Designing a nanobody against a bacterial DUF559 domain-containing protein

Target sequence: MKPLARQMRREPTAAENRLWQRLKNKQILGYKFRRQHAIDRFIVDFICNQAQLVIEVDGEIHDYTQQQDGIRQEFLESLGLRVIRFRNEEVLEHIDGVVEEIVRYLEQNPTP

Starting nanobody, numbered sequentially along the chain: EVQLVESGGGLVQAGGSLRLSCVASGIISSSNPLAWYRQPPGNERDWVATIISRGTFYADSVKGRFTVSRDNAKNTLYLQMNSLEPEDTATYYCWDNSNRIWGQGTLVTVSS

In silico complex, binder last:
Amino acid sequence: MKPLARQMRREPTAAENRLWQRLKNKQILGYKFRRQHAIDRFIVDFICNQAQLVIEVDGEIHDYTQQQDGIRQEFLESLGLRVIRFRNEEVLEHIDGVVEEIVRYLEQNPTP
Amino acid sequence: EVQLVESGGGLVQAGGSLRLSCVASGIISSSNPLAWYRQPPGNERDWVATIISRGTFYADSVKGRFTVSRDNAKNTLYLQMNSLEPEDTATYYCWDNSNRIWGQGTLVTVSS
């Protein structure tokens, strides 16, 4: 079995920058988010450890095949992380709705 | 009802090797994610390594030195630790994600 290739940090997309402006500096419910955070060979777009929440902003470009994305997802969830995804268009065109959805996840009691 | 018991910890000199075991007393599916965590003295519990059905994953601090494996016939999770450093000193815990059960821990002390 061929091991998964290591993800590389890249320039943030416009959508990622837009969402970061809303997440940074603990401005959402006091939660600290980090961007471009490495876990094993994977890089997640945003993570809040306190809430066990990973946020990914998906564009048309993927580093992995669909099967490999499934493995990545299973691994992240095995750590107790909840992974939520937004499309670039949702972030760029509907940022307030995206933030409201994130707040909803942060208000839920995360379980390991 | 699943219980996890770690063993194999002890005192070892820097550069040495140690193999930890975690034996499950109940039925564990071969597809069940299993993990090792460690808690250094006076610090929070940190993720070390995870094994899922389709792969193994490691924290950056242990990549290339530690290897996680499992023997499903023996219901046992292993952690082979090589090139140990004083920073590896911690209580090591196994974690069963599906049952959300921790083991009791086994202490590893790495002397310089």

All structures and binding effects here are model predictions, so experiments might show something different.

1. The I52→V/F57→L variant is predicted to bind less tightly than the starting design, which remains the running best. In the binder's CDR2, I52 rests against target E74, and F57 against target D40, F42, I71 and F75. Both replacements keep the hydrophobic character but shrink the side chain. The variant cannot be placed reliably on the target, perhaps because it fills this surface less well.

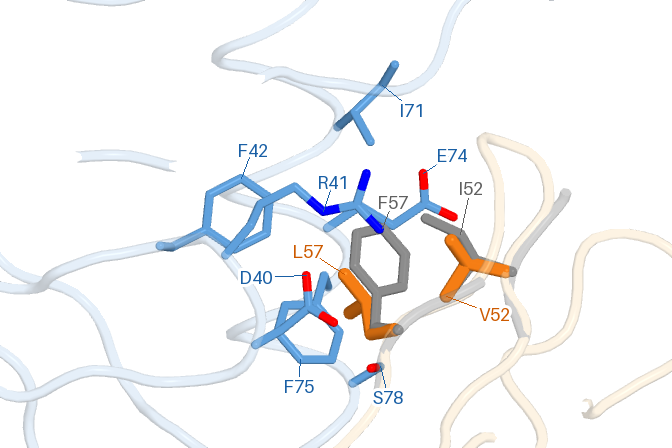
Binder I52→V/F57→L near target I71, E74 and F75, with old side chains in gray, new ones in orange and target residues in blue. In every panel, a dashed line is a polar contact in that particular model; the text goes by what most predictions agree on, which may be fewer bonds.

2. For I52→R/R54→K, the calculation suggests poorer binding, and the pair is dropped. Binder R54, also in CDR2, lies against target I71 and forms a salt bridge with target E74. Lysine keeps the charge but lacks arginine's broad hydrogen-bonding group, while R52 adds a long, charged neighbor. No dependable complex emerges, so extra positive charge near an acidic residue is evidently no guarantee.

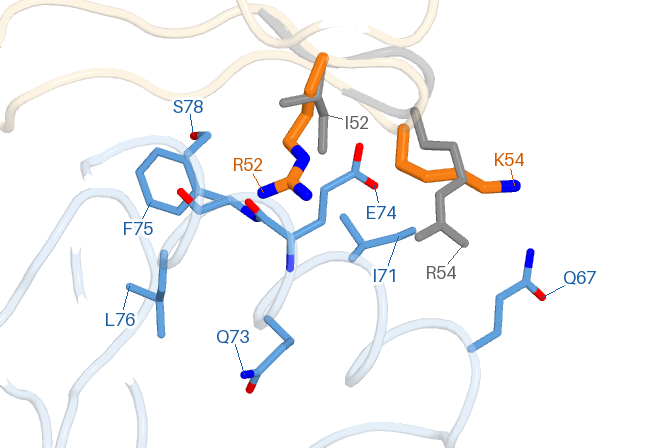
Binder I52→R/R54→K with target I71, E74 and F75.

3. If N97→G/R100→L is made, the running best is expected to remain the better binder. In CDR3, N97 touches target S78, and R100 only grazes the target's terminal T111 and P112. Glycine removes a side chain and leucine removes a charge. The variant's position is uncertain, which leaves the cause open.

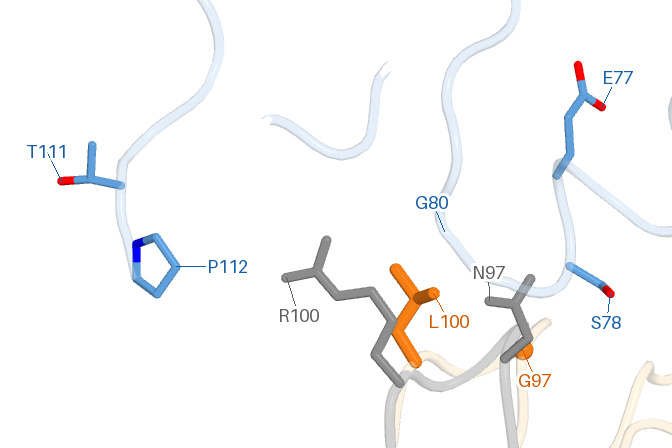
Binder N97→G/R100→L with target S78, T111 and P112.

4. With F57→Y/S98→K, modelled binding would probably be compromised, so neither is kept. Tyrosine adds a hydroxyl to the binder ring that meets target F42, I71 and F75. Lysine adds charge at a CDR3 position with no lasting target contact. The model settles on no clear arrangement, and either replacement could be responsible.

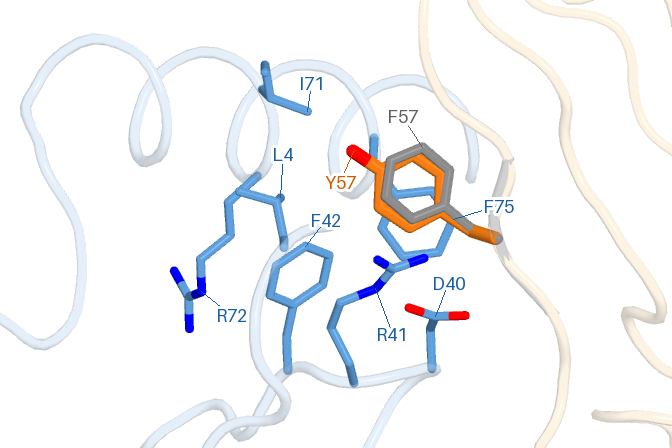
Binder F57→Y with target D40, F42, I71 and F75.

5. The F57→Y/Y58→R variant engages the target less strongly than the running best in the prediction, and is set aside. Binder Y58 in CDR2 makes a backbone hydrogen bond to target D40. Arginine might seem a natural partner for that aspartate, but a backbone bond gains nothing directly from a charged side chain. No trustworthy pose is found.

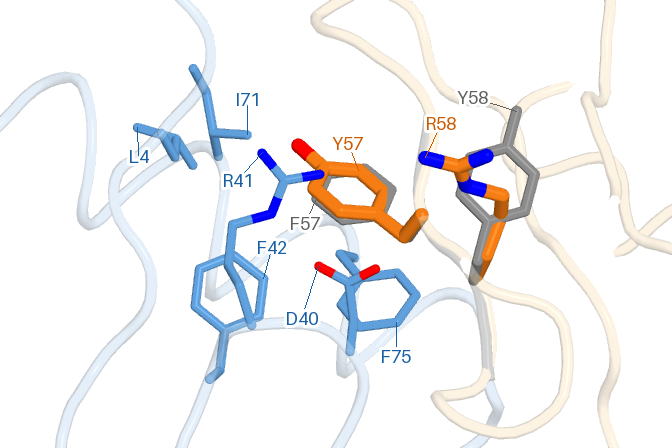
Binder F57→Y/Y58→R with target D40, F42 and F75.

6. For Y58→Q/R100→S, predicted affinity goes down, and the starting design stands. Glutamine removes the binder's ring near target D40, and serine shortens the side chain that brushes the target's tail. The binding geometry is unresolved, and these modest old contacts do not explain the loss.

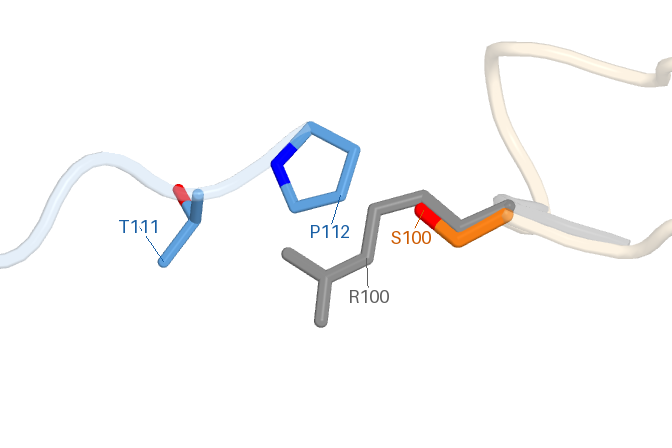
Binder R100→S with target T111 and P112.

7. The T50→V/I52→N variant is predicted to bind more tightly and becomes the running best. Both positions are in CDR2, and the binder shifts on the target. T50 lay against target F75, whereas V50 meets target L79. I52 lay against target E74, whereas N52 touches target S78 and hydrogen-bonds to it. A nonpolar group now faces leucine and an amide faces serine, a plausible basis for the gain, though the two effects cannot be separated. Binder E44 gains a salt bridge to target R34, while binder W47 and W95 reach target D40 and Q52, respectively. In exchange, binder F57 leaves target D40 and F42, and binder Y58 loses its backbone bond.

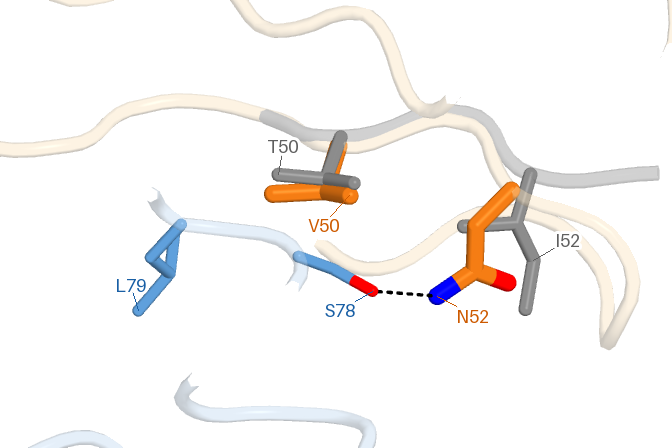
Binder T50→V/I52→N with target S78 and L79.

8. Modelling Y58→F/N97→R suggests poorer binding, so the running best is unchanged. Binder position 58 only skims target D40, with or without its hydroxyl. In the shifted pose, binder N97 hydrogen-bonds to the backbone of target E77 and G80, but R97 keeps only the E77 bond, along with the contact to S78. Binder R100 also loses its bond to the G80 backbone, and binder W95 trades its contact with target Q52 for a bond to the S78 backbone. A compact amide may fit this helix end better than a long arginine.

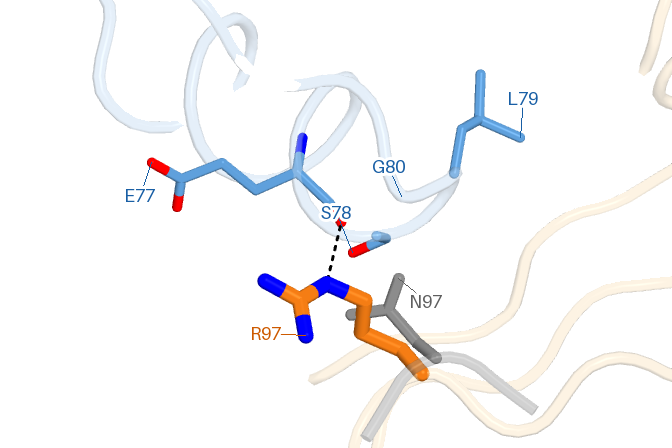
Binder N97→R with target E77, S78 and G80.

9. If F57→Y/W95→E goes ahead, the running best is expected to be the better binder by far, and the pair is discarded. Binder F57 rests on target F75, and W95 in CDR3 covers target Q52 and G80. Exchanging a broad indole for a small carboxylate plausibly strips away that packing, but the variant has no reliable placement to confirm this.

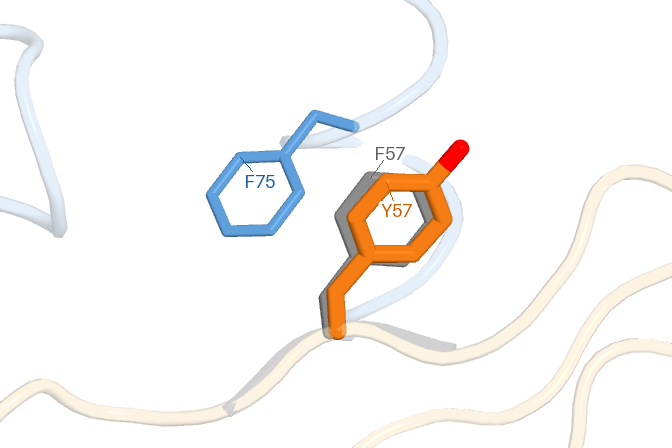
Binder F57→Y with target F75.

10. Were N52→T/R100→K adopted, computed binding would probably be badly compromised, so it is not. Binder N52 hydrogen-bonds to target S78, and binder R100 to the backbone of target G80, despite the like charge of target R82 nearby. Both replacements can still donate hydrogen bonds, yet the complex is left undefined. Reach and geometry may matter as much as chemical class.

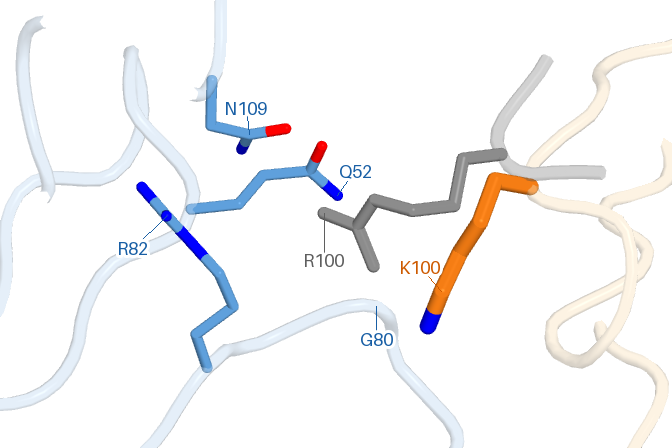
Binder R100→K with target Q52, G80 and R82.

11. The R54→S/R100→E variant engages the target far less strongly in the model and is not retained. Serine gives up the binder's salt bridge to target E74. Glutamate could in principle attract target R82, but it cannot donate a hydrogen bond to the G80 backbone. With no credible pose, we can say only that the pair brings no net benefit from removing the apparent repulsion.

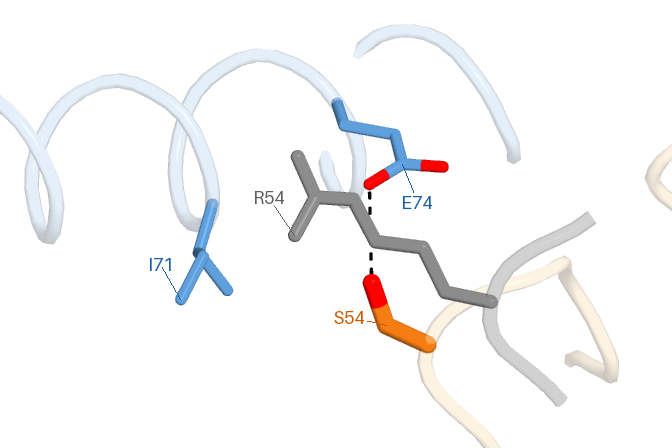
Binder R54→S with target I71 and E74.

12. For V50→T/N52→L, predicted affinity falls sharply, and the binder keeps V50 and N52. Threonine returns a hydroxyl to the position facing target L79, and leucine's side chain cannot hydrogen-bond to target S78. Both chemical matches from design 7 are undone, which may be why the model finds no convincing fit.

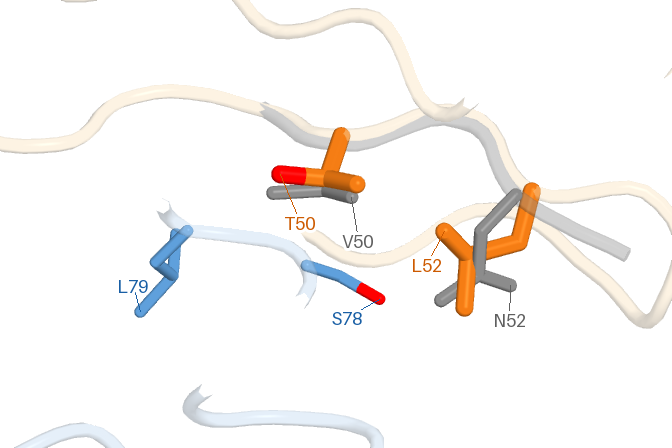
Binder V50→T/N52→L with target S78 and L79.

13. The N32→S/F57→Y variant is predicted to bind more tightly and takes over as the running best. Binder position 32, in CDR1, has no persistent target contact before or after, and Y57 lies on target F75 just as F57 did. The contacts therefore do not explain the gain. Note that F57→Y also appears in designs 4, 5 and 9, so a losing pair need not condemn both its members.

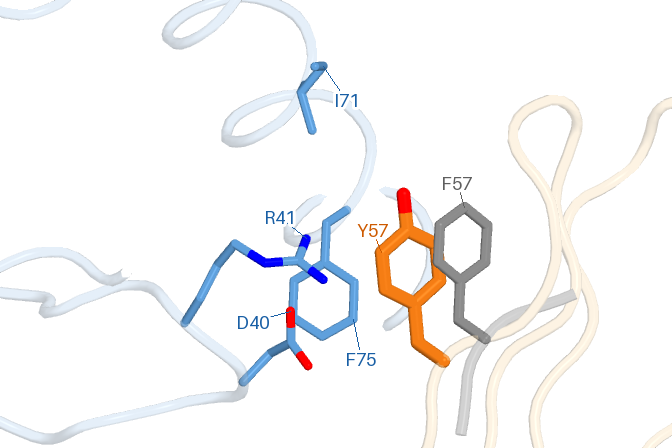
Binder F57→Y with target D40, I71 and F75.

14. The calculation for A35→V/S53→T suggests about the same binding, and the pair is not carried forward. In CDR1, A35 hardly reaches target S78, while the larger V35 packs against target L79. In CDR2, T53 preserves the hydrogen bond from S53 to target E74. However, binder Y37 and V50 lose their packing on L79, and binder R45 leaves target P112. The gains and losses may simply cancel.

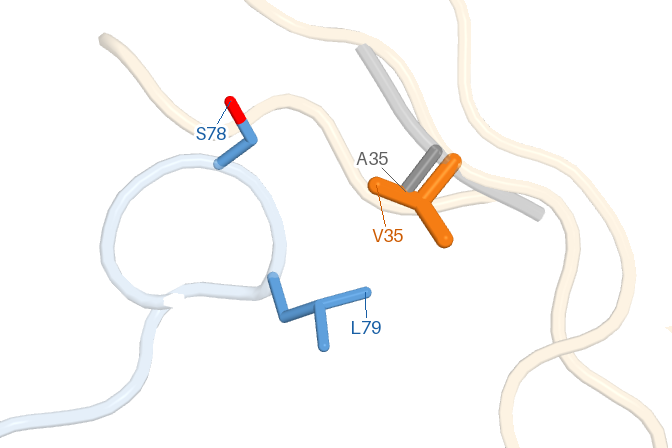
Binder A35→V with target S78 and L79.

15. With V50→T/N97→Q, the running best is expected to stay far ahead, so both are rejected. Binder T50 still touches target L79, though with a more polar side chain. Binder Q97, one methylene longer than asparagine, rests on target G80 but loses the bonds to the E77 and G80 backbone. Binder Y37 trades its packing and backbone bond at L79 for contacts with target Q52, and binder W47 leaves target D40. A new salt bridge from binder E44 to target K26 apparently cannot make up for the loosened hold on the helix end.

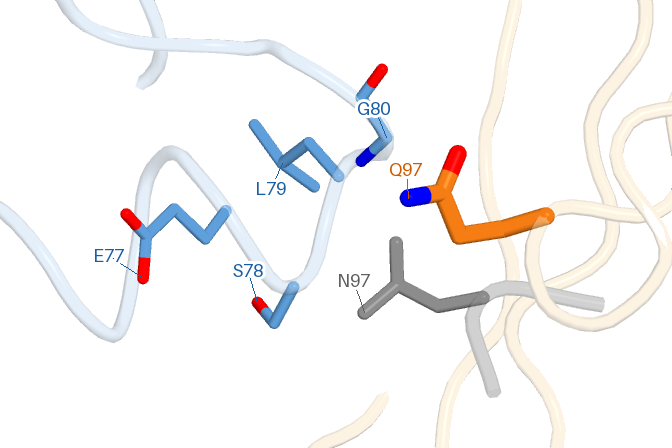
Binder N97→Q with target E77, L79 and G80.

16. If A35→V/Y57→H is made, modelled binding would probably improve, and this design becomes the running best. Binder V35 again reaches target L79, and the smaller, more polar ring of H57 stays on target F75. Binder E44 gains a salt bridge to target K32, and binder N52 regains packing on target S78. Binder Y37 loses packing on L79, as does binder R54 on target I71 and E74. The contrast with design 14 does not isolate histidine's effect, because position 53 differs too.

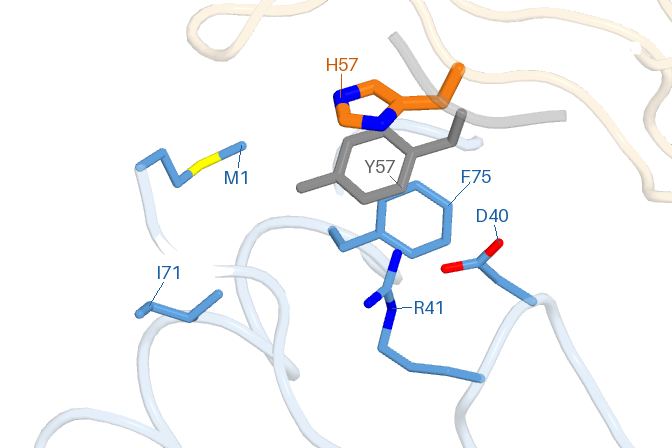
Binder Y57→H with target D40, I71 and F75.

17. The P33→Q/V35→I variant is computed to engage the target far less strongly, and is dropped. In CDR1, P33 sits against target S78 and V35 against target L79. Glutamine removes proline's backbone constraint, and isoleucine adds bulk. A looser loop or crowding could be at fault, but the variant's pose is too uncertain to tell.

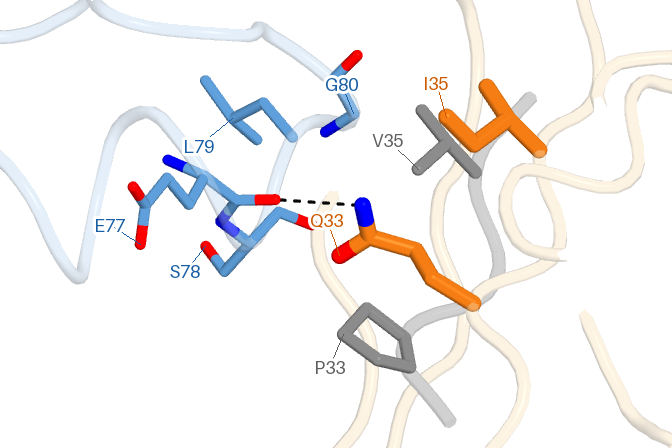
Binder P33→Q/V35→I with target S78 and L79.

The overall best is design 16, which carries N32→S/A35→V/T50→V/I52→N/F57→H. It is predicted to bind far better than the starting design, and its interface is modelled with confidence.

Final sequence: EVQLVESGGGLVQAGGSLRLSCVASGIISSSSPLVWYRQPPGNERDWVAVINSRGTHYADSVKGRFTVSRDNAKNTLYLQMNSLEPEDTATYYCWDNSNRIWGQGTLVTVSS

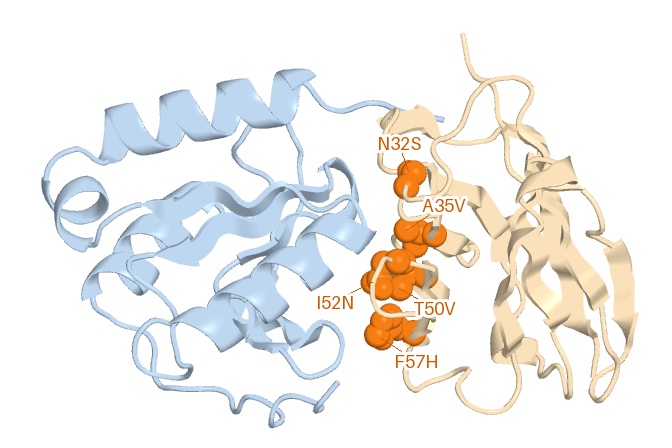
The whole final complex, with the target in pale blue, the binder in pale orange and side chains that differ from the start as orange spheres.

The predictions favor a binder centered on the target helix from E74 to L79 and the G80 just beyond it. Target L79 and F75 suit nonpolar and aromatic partners: valines at binder positions 35 and 50, the framework's W47, and a ring at 57, where phenylalanine, tyrosine and histidine all keep the contact. Target S78 takes packing from binder P33 and a hydrogen bond from binder N52. Target E74 pairs with the hydroxyl of binder S53 and the charge of binder R54. The backbone at the helix end calls for well-placed hydrogen-bond donors, supplied by binder N97, R100 and Y37.

Around this center, the modelled complex sets acidic binder residues against basic target ones, E44 with K32 and R34, and D60 with R6. Binder W95 and W102 cover target Q52 and the terminal P110 to P112, with binder R45 and Y93 also resting on P112.

Because every replacement comes in a pair, the cautions are inferences. In the final pose, the predictions argue against a hydroxyl at binder position 50, losing the amide at 52, lengthening 97, putting an acid at 95, or changing P33 while enlarging V35. They also favor keeping binder R54 and R100, even though R100 lies beside a like charge on the target.